Computed effects of interface mutations in a 70-residue minibinder against a MarR family transcriptional regulator

The target was a MarR family EPS-associated transcriptional regulator from Fibrobacterota, and the chain modelled here may be a single domain of it. MarR family proteins are bacterial regulators that typically bind DNA. The binder was a minibinder of 70 residues.

Target sequence: MFEYKLIKEIERNPSHTQRSLARKLDVSLGKVNYMLAGLVEKGLIRARKLKNQPGNVRWQYILTPEGMHEKVRITRRYLRQRIVEFNALQREIESLEREIMQQKQHDDGKS

Starting binder sequence: MSRRERRRRKRIIRRKVRRAMRRIMRRVGKKKLTENELFLVYSAVQLGVVEEDEELLDEALDEVAEEIQQ

Folding the sequences together gives this model.
Amino acid sequence: MFEYKLIKEIERNPSHTQRSLARKLDVSLGKVNYMLAGLVEKGLIRARKLKNQPGNVRWQYILTPEGMHEKVRITRRYLRQRIVEFNALQREIESLEREIMQQKQHDDGKS
Amino acid sequence: MSRRERRRRKRIIRRKVRRAMRRIMRRVGKKKLTENELFLVYSAVQLGVVEEDEELLDEALDEVAEEIQQ
């Protein structure tokens, strides 16, 4: 979930160019820009402009109290997604195990 | 790219940035921007003005933003 990874990276290193953030998260500049603008518009983060960097506009991103509450929700959604993925993998493993067991039953003459 | 060519391209980009930024600020309707509002203006201009030289665009953004807010 991209929102989780974005917020985690902002907390870890709040000082980025949008391009460095896009590279770190392996997404387009436009997606990073869109997501950050949305978070600012929703009041979930603040942006503070860092002092002059030659040819390098940089912002400090700060979670607001509302952003901290939203982070809890985003983390829970990410965890649920990971649990769903784990359960799906487990079912796939169980299906493969049944295939092997059925093959063994045929080979042992149990039919 | 030479220093002279860079200065020429920067002049062109500044003109584009200034037009875009003034249009956006009319929609905002405020004389004085908070930092959040400034971020949103920067974002909108960065998405709307096509320029390969990212450093040049960023320089133009800072210069034009300073002009407009004085």

The site on the target combined a greasy surface with a strongly basic one. Its helices contributed Gln18, Arg19, Arg23, Leu29, Gly30, Asn33, Leu36, Ala37, Val40 and Glu41, its strands Ile45, Arg46, Ala47, Arg48, Lys49, Arg58, Trp59 and Tyr61, and its loops Thr17, Gly55 and Val57. The starting binder met this surface with its second and third helices and the loop between them. Phe39 of the binder lay against Leu36, Val40, Ala47, Trp59 and Tyr61 of the target, while the binder's Glu54 and Asp62 formed salt bridges with target Arg19 and Lys49.

Nothing was measured in this work; structures and effects alike are output from a structure prediction model. Each mutant was compared with the current lead, at first the starting binder, and replaced it only when predicted to bind better.

In silico, N36L should lower affinity for the target by a large margin, so the starting binder remained the current lead. Asn36, in helix 2 of the binder, packed on target Val40, and its side chain hydrogen-bonded to the backbone of target Ala47. Leu36 kept the packing but not the hydrogen bond. The likely reason is polarity, since leucine's side chain cannot form a hydrogen bond. A new hydrogen bond from the backbone of binder Val49 to target Arg19 did not offset the change.

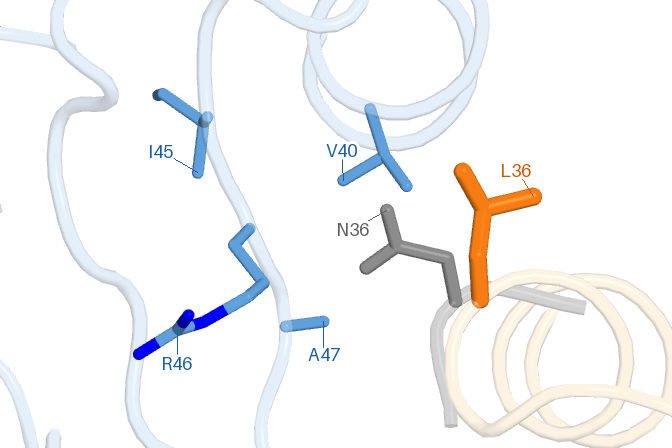
Close-up of N36L with target residues Val40, Ile45, Arg46 and Ala47; the old side chain is gray, the new one orange and the target's residues blue. Dashes in these pictures mark polar contacts in a single prediction; the text follows the consensus of the predictions, so the two can differ.

Scoring F39L suggested much poorer binding to the target, and the mutation was not kept. Phe39, in helix 2 of the binder, touched target Leu36, Val40, Ala47, Trp59 and Tyr61. Leu39 reached only Ala47 and Trp59, and the modelled pose shifted, with binder Leu38 and Leu40 also losing contacts. The smaller, non-aromatic side chain probably could not cover the same greasy patch.

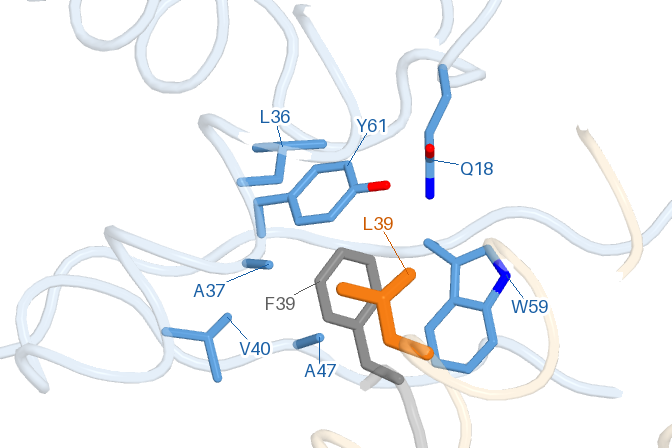
Close-up of F39L with target residues Gln18, Leu36, Ala37, Val40, Ala47, Trp59 and Tyr61.

Of the two, the current lead and the E54P mutant, the predicted better binder was the current lead, by a plain margin. Glu54, in helix 3 of the binder, packed on target Arg19 and formed a salt bridge with it. Pro54 had no lasting contact with the target. Binder Arg27 gained a salt bridge with target Glu41, but binder Leu38 and Tyr42 lost packing. The loss of a negative charge facing Arg19 is the simplest explanation.

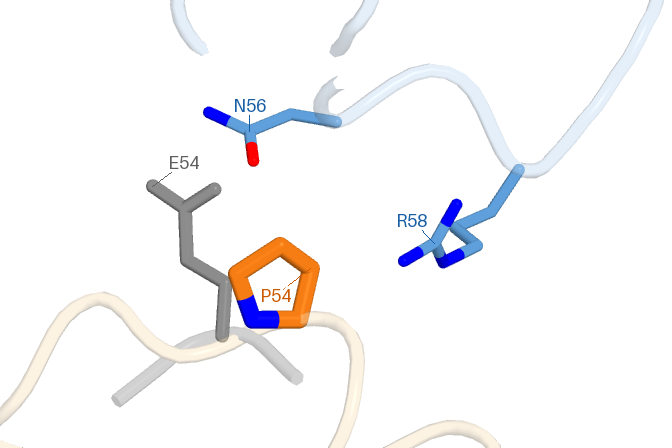
Close-up of E54P with target residues Asn56 and Arg58, the old binder laid onto the new pose.

For the binder carrying E35D/Q46L, association with the target was predicted to be strongly disfavored relative to the current lead, which stayed in place. Both residues lie in helix 2 of the binder. Glu35 packed on target Arg48 and hydrogen-bonded through its side chain to the backbone of Lys49, whereas Gln46 made only slight contact with target Gln18 and Asn33. The model could not place the mutant reliably, so there were no new contacts to read. Aspartate keeps the charge but is shorter, which may have mattered; the pair was tested together, however, and neither mutation can be blamed alone.

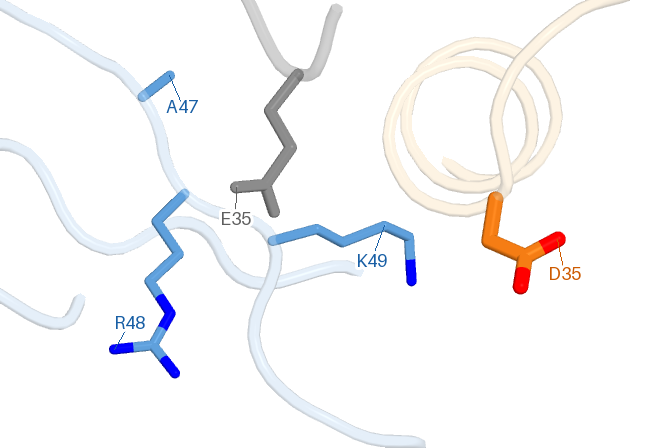
Close-up of E35D with target residues Ala47, Arg48 and Lys49, the variant laid onto the earlier design's pose.

Flag on F39A: possible affinity loss, predicted to be large, and the current lead was retained. This was the same helix 2 position of the binder, where Phe39 covered target Leu36, Val40, Ala47, Trp59 and Tyr61. With Ala39 the model no longer settled on a trustworthy arrangement of the two chains. Alanine is far smaller than phenylalanine, and the likeliest reading is that too little greasy surface remained to hold this patch.

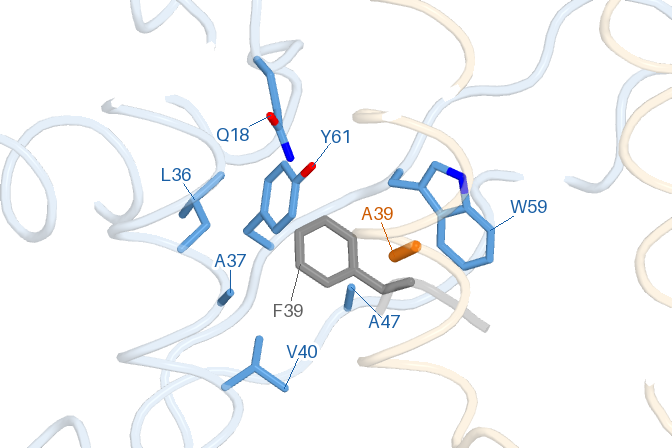
Close-up of F39A with target residues Gln18, Leu36, Ala37, Val40, Ala47, Trp59 and Tyr61.

Predicted affinity for the target after E35Y was essentially unchanged, and the mutation was not carried forward. In helix 2 of the binder, Glu35 had packed on target Arg48 and hydrogen-bonded to the backbone of Lys49; Tyr35 packed on Lys49 instead. Elsewhere, binder Arg27 gained a salt bridge with target Glu41 and binder Gln46 a hydrogen bond to target Gln18, while Leu38, Tyr42 and Asp58 of the binder each lost a packing contact. The large tyrosine side chain may have made up in packing for the lost charge.

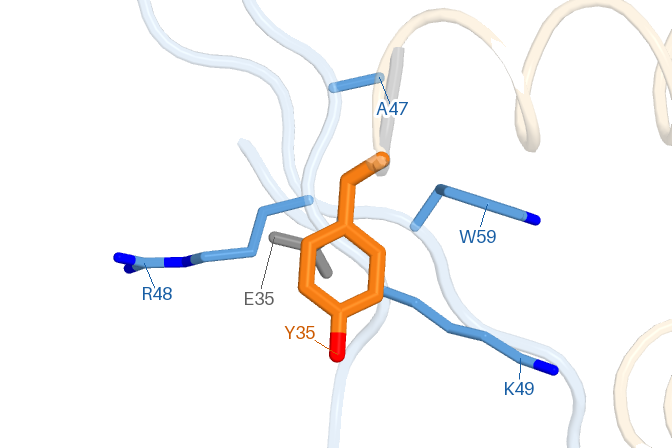
Close-up of E35Y with target residues Ala47, Arg48, Lys49 and Trp59.

In silico, E59D should not alter affinity for the target appreciably, and the current lead stood. Glu59, in helix 3 of the binder, packed on target Gly55. Asp59 gave up that packing and hydrogen-bonded through its side chain to the backbone of the same glycine. The two residues carry the same charge and differ by little in size, which fits an even exchange.

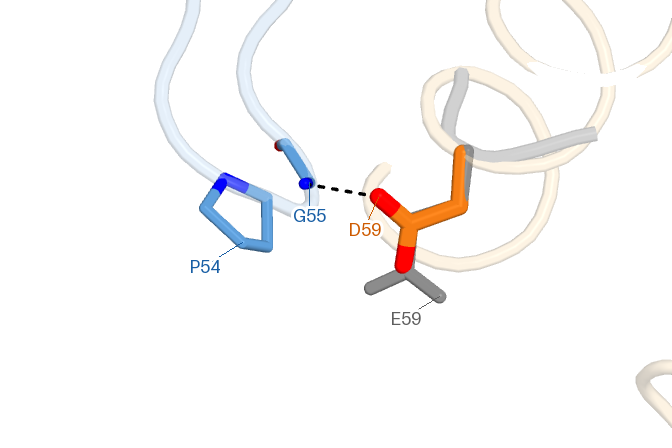
Close-up of E59D with target residues Pro54 and Gly55.

Scoring S43F suggested much poorer binding to the target, and the mutant was set aside. Ser43, in helix 2 of the binder, hydrogen-bonded to target Asn33 through both its backbone and its side chain. For Phe43 the model returned no dependable complex. A small polar residue had been exchanged for a bulky greasy one, which could neither replace the side-chain hydrogen bond nor, probably, fit in the same space.

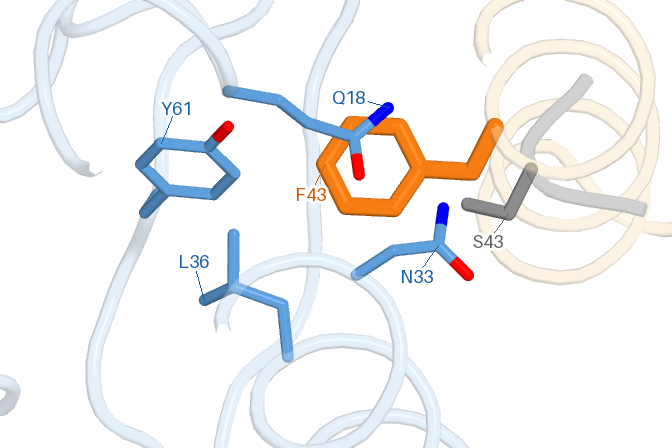
Close-up of S43F with target residues Gln18, Asn33, Leu36 and Tyr61.

Of the two, the current lead and the E35R/Q46R mutant, the predicted better binder was the current lead, by a large margin. Glu35 and Gln46, both in helix 2 of the binder, had respectively engaged target Arg48 and Lys49 and lightly touched Gln18 and Asn33. The mutant had no reliable predicted pose. Arginine at position 35 would put a positive charge beside the target's own Arg48 and Lys49, so repulsion is a reasonable suspicion, although this trial did not separate the two mutations.

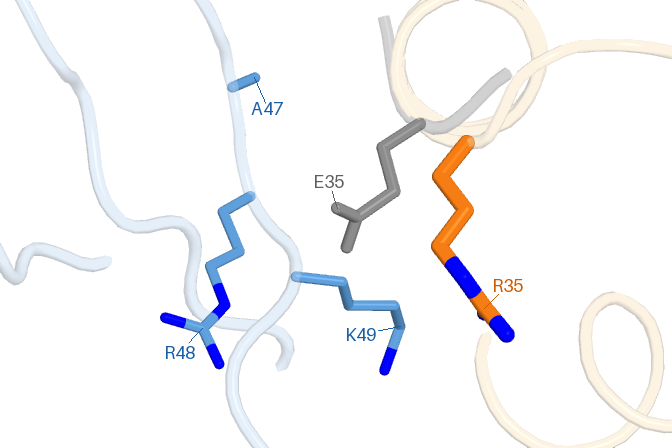
Close-up of E35R with target residues Ala47, Arg48 and Lys49, the variant laid onto the earlier design's pose.

For the binder carrying F39H, association with the target was predicted to be disfavored relative to the current lead, plainly though not drastically. His39, in helix 2 of the binder, still packed on target Leu36, Ala47, Trp59 and Tyr61 and added hydrogen bonds to Gln18 and Tyr61, but lost Phe39's contact with Val40. Histidine is aromatic yet more polar than phenylalanine, and so perhaps less at home on a greasy patch. The current lead was unchanged.

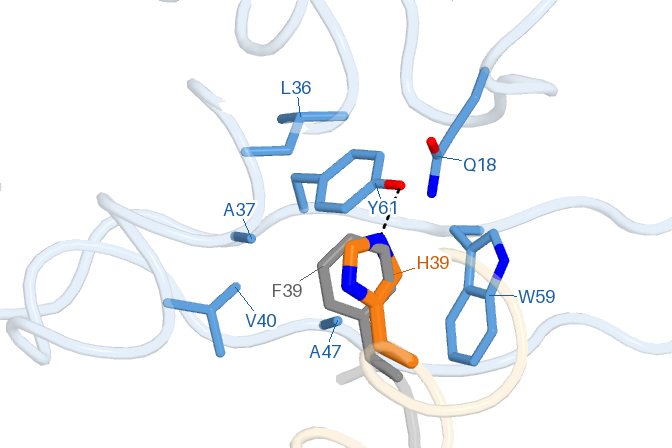
Close-up of F39H with target residues Gln18, Leu36, Ala37, Val40, Ala47, Trp59 and Tyr61.

Flag on Q46R: possible no-op for affinity, as predicted, and the current lead was kept. Gln46, near the end of helix 2 of the binder, had only grazed target Gln18 and Asn33, whereas Arg46 packed on Asn33. In exchange, binder Leu47 lost its packing on Asn33, and binder Asp58 lost its packing on Gly55 and its hydrogen bond to the backbone of Val57. Because this mutation alone was tolerated, the collapse of E35R/Q46R more likely stemmed from E35R or from the combination.

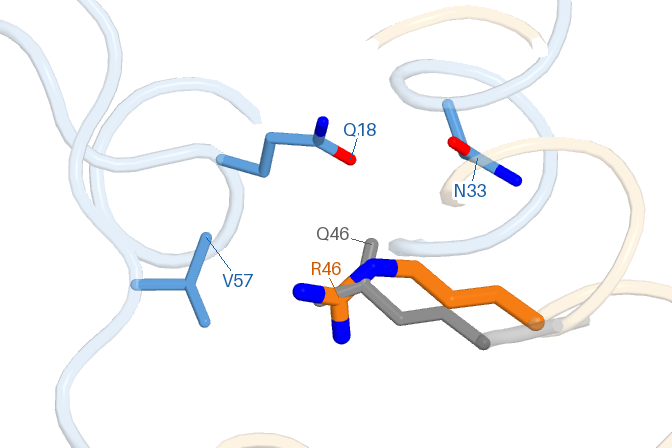
Close-up of Q46R with target residues Gln18, Asn33 and Val57.

Predicted affinity for the target after L40M was improved, and this mutant became the current lead. Leu40, in helix 2 of the binder, packed on target Ala37, Val40 and Glu41, and Met40 packed on the same three residues. Around it, binder Gln46 now packed on and hydrogen-bonded to target Gln18, and binder Leu47 reached Leu29, while Leu38, Tyr42 and Asp58 of the binder each lost a contact. Methionine is also greasy, and its longer side chain may simply have suited this surface better; the direct contacts do not show why.

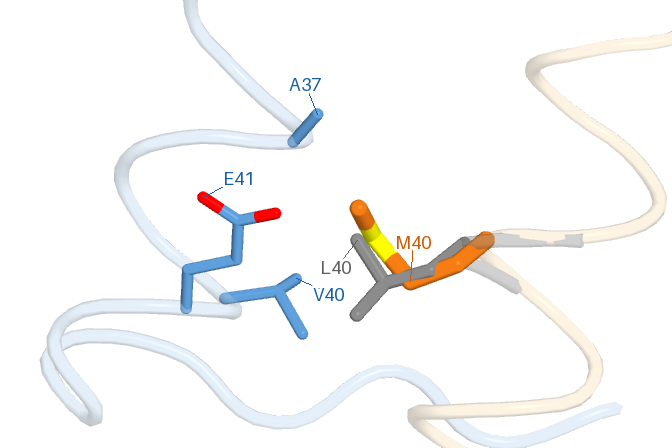
Close-up of L40M with target residues Ala37, Val40 and Glu41.

In silico, N36L, now made alongside Met40, should again lower affinity for the target by a large margin. Asn36 in helix 2 of the binder still packed on target Val40 and hydrogen-bonded to the backbone of Ala47. This time the model offered no credible pose for Leu36 at all. The earlier inference holds: a greasy side chain cannot supply the polar contact made by asparagine. The L40M mutant remained the current lead.

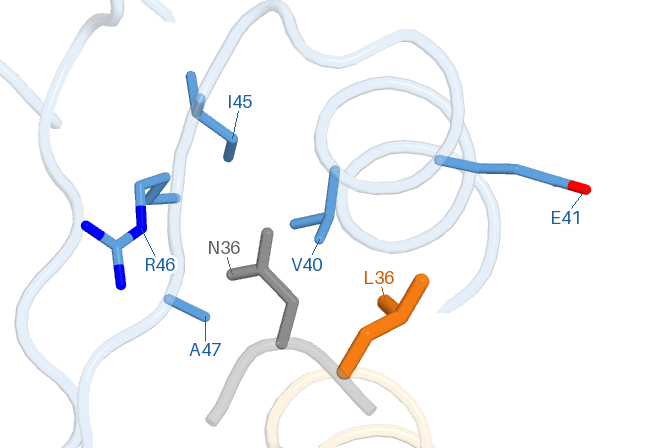
Close-up of N36L with target residues Val40, Glu41, Ile45, Arg46 and Ala47.

Scoring Q46L/V50G suggested better binding to the target, and both mutations were carried forward. In helix 2 of the binder, Gln46 had packed on and hydrogen-bonded to target Gln18; Leu46 kept only the packing. Val50, in the loop before helix 3, had little contact with target Arg19, and Gly50 had no more. The contacts therefore do not account for the gain, and because the mutations were made together it cannot be assigned to either.

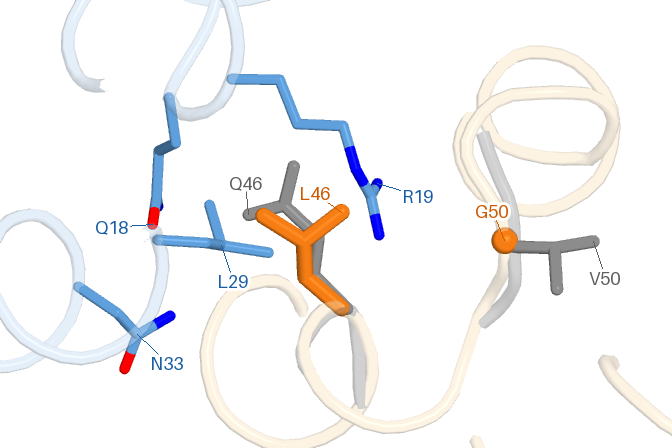
Close-up of Q46L/V50G with target residues Gln18, Arg19, Leu29 and Asn33.

Of the two, the current lead and the L38K/E55R mutant, neither was the predicted better binder, and the lead was kept. Leu38, in helix 2 of the binder, had come to touch target Trp59 only lightly, and Lys38 did the same. Glu55, in helix 3, had grazed target Gly55 and Arg58; Arg55 hydrogen-bonded through its side chain to the backbones of Gln53 and Gly55. Binder Asn36 and Leu61 each lost a packing contact, on Arg46 and Lys49. These small gains and losses may have cancelled, but the pair was not separated.

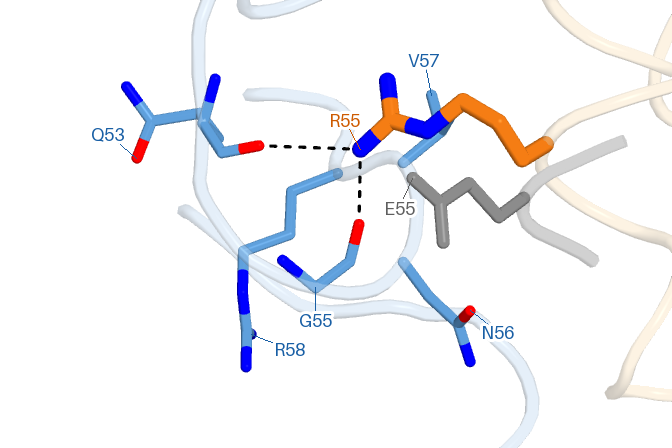
Close-up of E55R with target residues Gln53, Gly55, Asn56, Val57 and Arg58.

For the binder carrying D62Q, association with the target was predicted to be on par with the current lead, which was not replaced. Asp62, in helix 3 of the binder, formed a salt bridge with target Lys49. Gln62 is uncharged and made only slight contact with that lysine. The salt bridge apparently contributed little to the prediction, although the contacts do not show why.

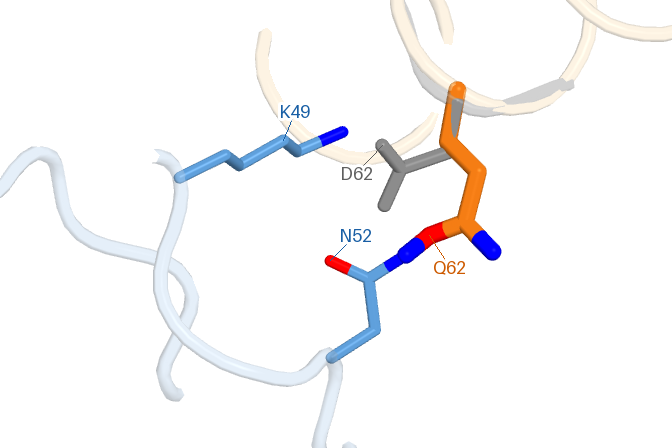
Close-up of D62Q with target residues Lys49 and Asn52.

Flag on D58H: possible affinity gain, as predicted, and this mutant became the current lead. Asp58, in helix 3 of the binder, had packed only on target Arg58. His58 packed on Val57, Arg58 and Trp59 and hydrogen-bonded through its side chain to the backbone of Val57. Binder Glu54 and Leu61 lost packing on Arg19 and Lys49. The larger, aromatic side chain probably found more to hold here, notably Trp59, while remaining polar enough for a hydrogen bond.

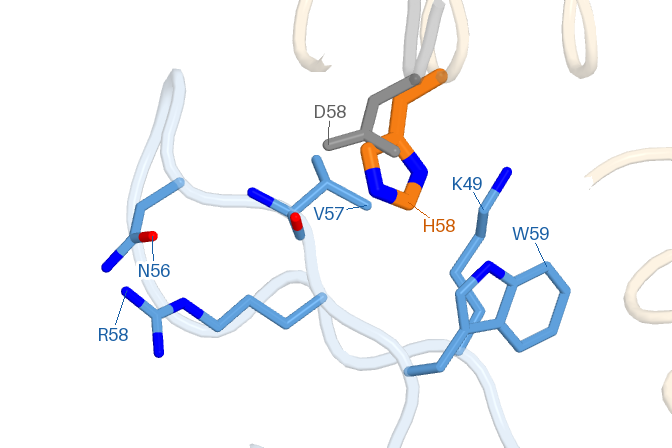
Close-up of D58H with target residues Lys49, Asn56, Val57, Arg58 and Trp59.

Predicted affinity for the target after E54W was greatly reduced, and the mutation was rejected. Glu54, in helix 3 of the binder, held a salt bridge with target Arg19. Trp54 packed on Arg19 and Leu29 but carried no charge to pair with the arginine, the probable root of the loss. Nearby, binder Glu51 moved its salt bridge from target Arg23 to Arg19, and the hydrogen bond from the backbone of binder Val49 to Arg19 disappeared.

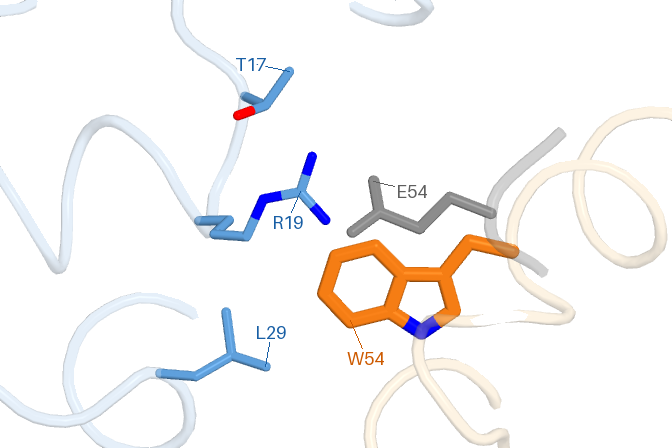
Close-up of E54W with target residues Thr17, Arg19 and Leu29.

The best design overall was therefore the D58H mutant, which differed from the starting binder by L40M/Q46L/V50G/D58H and was predicted to bind far better than it.

Final binder sequence: MSRRERRRRKRIIRRKVRRAMRRIMRRVGKKKLTENELFMVYSAVLLGVGEEDEELLHEALDEVAEEIQQ

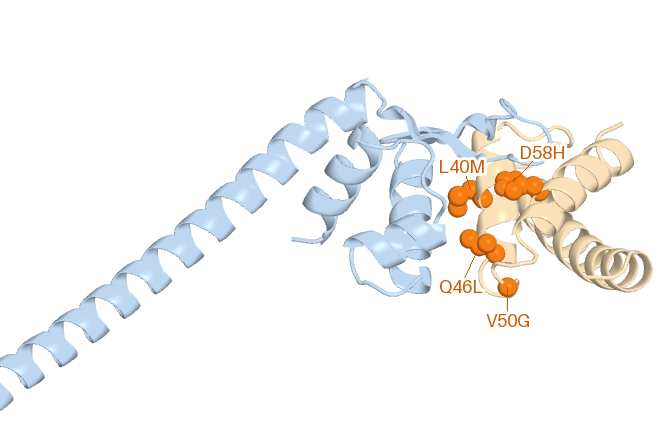
The whole final complex, with the target in pale blue, the binder in pale orange and the side chains that differ from the start as orange spheres.

Taken together, the predictions favored a binder that matched a greasy center with precise polar contacts around it. Position 39 carried the center: phenylalanine outdid leucine, alanine and histidine against Leu36, Val40, Ala47, Trp59 and Tyr61 of the target, so a large, greasy aromatic is the side chain to keep. Beside it, position 40 favored methionine over leucine. Position 36 called for asparagine, which hydrogen-bonded to the backbone of Ala47, and leucine failed there in two backgrounds. Position 43, facing Asn33, favored small, polar serine over bulky phenylalanine.

In helix 3, position 54 favored glutamate opposite Arg19, since neither proline nor tryptophan replaced its charge. Not every salt bridge mattered equally, however: losing the one between position 62 and Lys49 cost nothing in the prediction. Position 58 favored histidine, which joined aromatic packing near Trp59 to a hydrogen bond with the backbone of Val57.

Other positions were more forgiving or remain unresolved. Position 35 accepted tyrosine in place of glutamate; aspartate and arginine appeared there only in failed pairs, so caution about a positive charge beside Arg48 and Lys49 is sensible but unproven. Position 46 tolerated arginine, and its leucine came with a gain shared with glycine at position 50. Position 59 accepted aspartate, and lysine at 38 with arginine at 55 made no net difference. The predictions thus advise against shrinking or polarizing the aromatic at 39, placing greasy residues at 36 or 43, and giving up the negative charge at 54.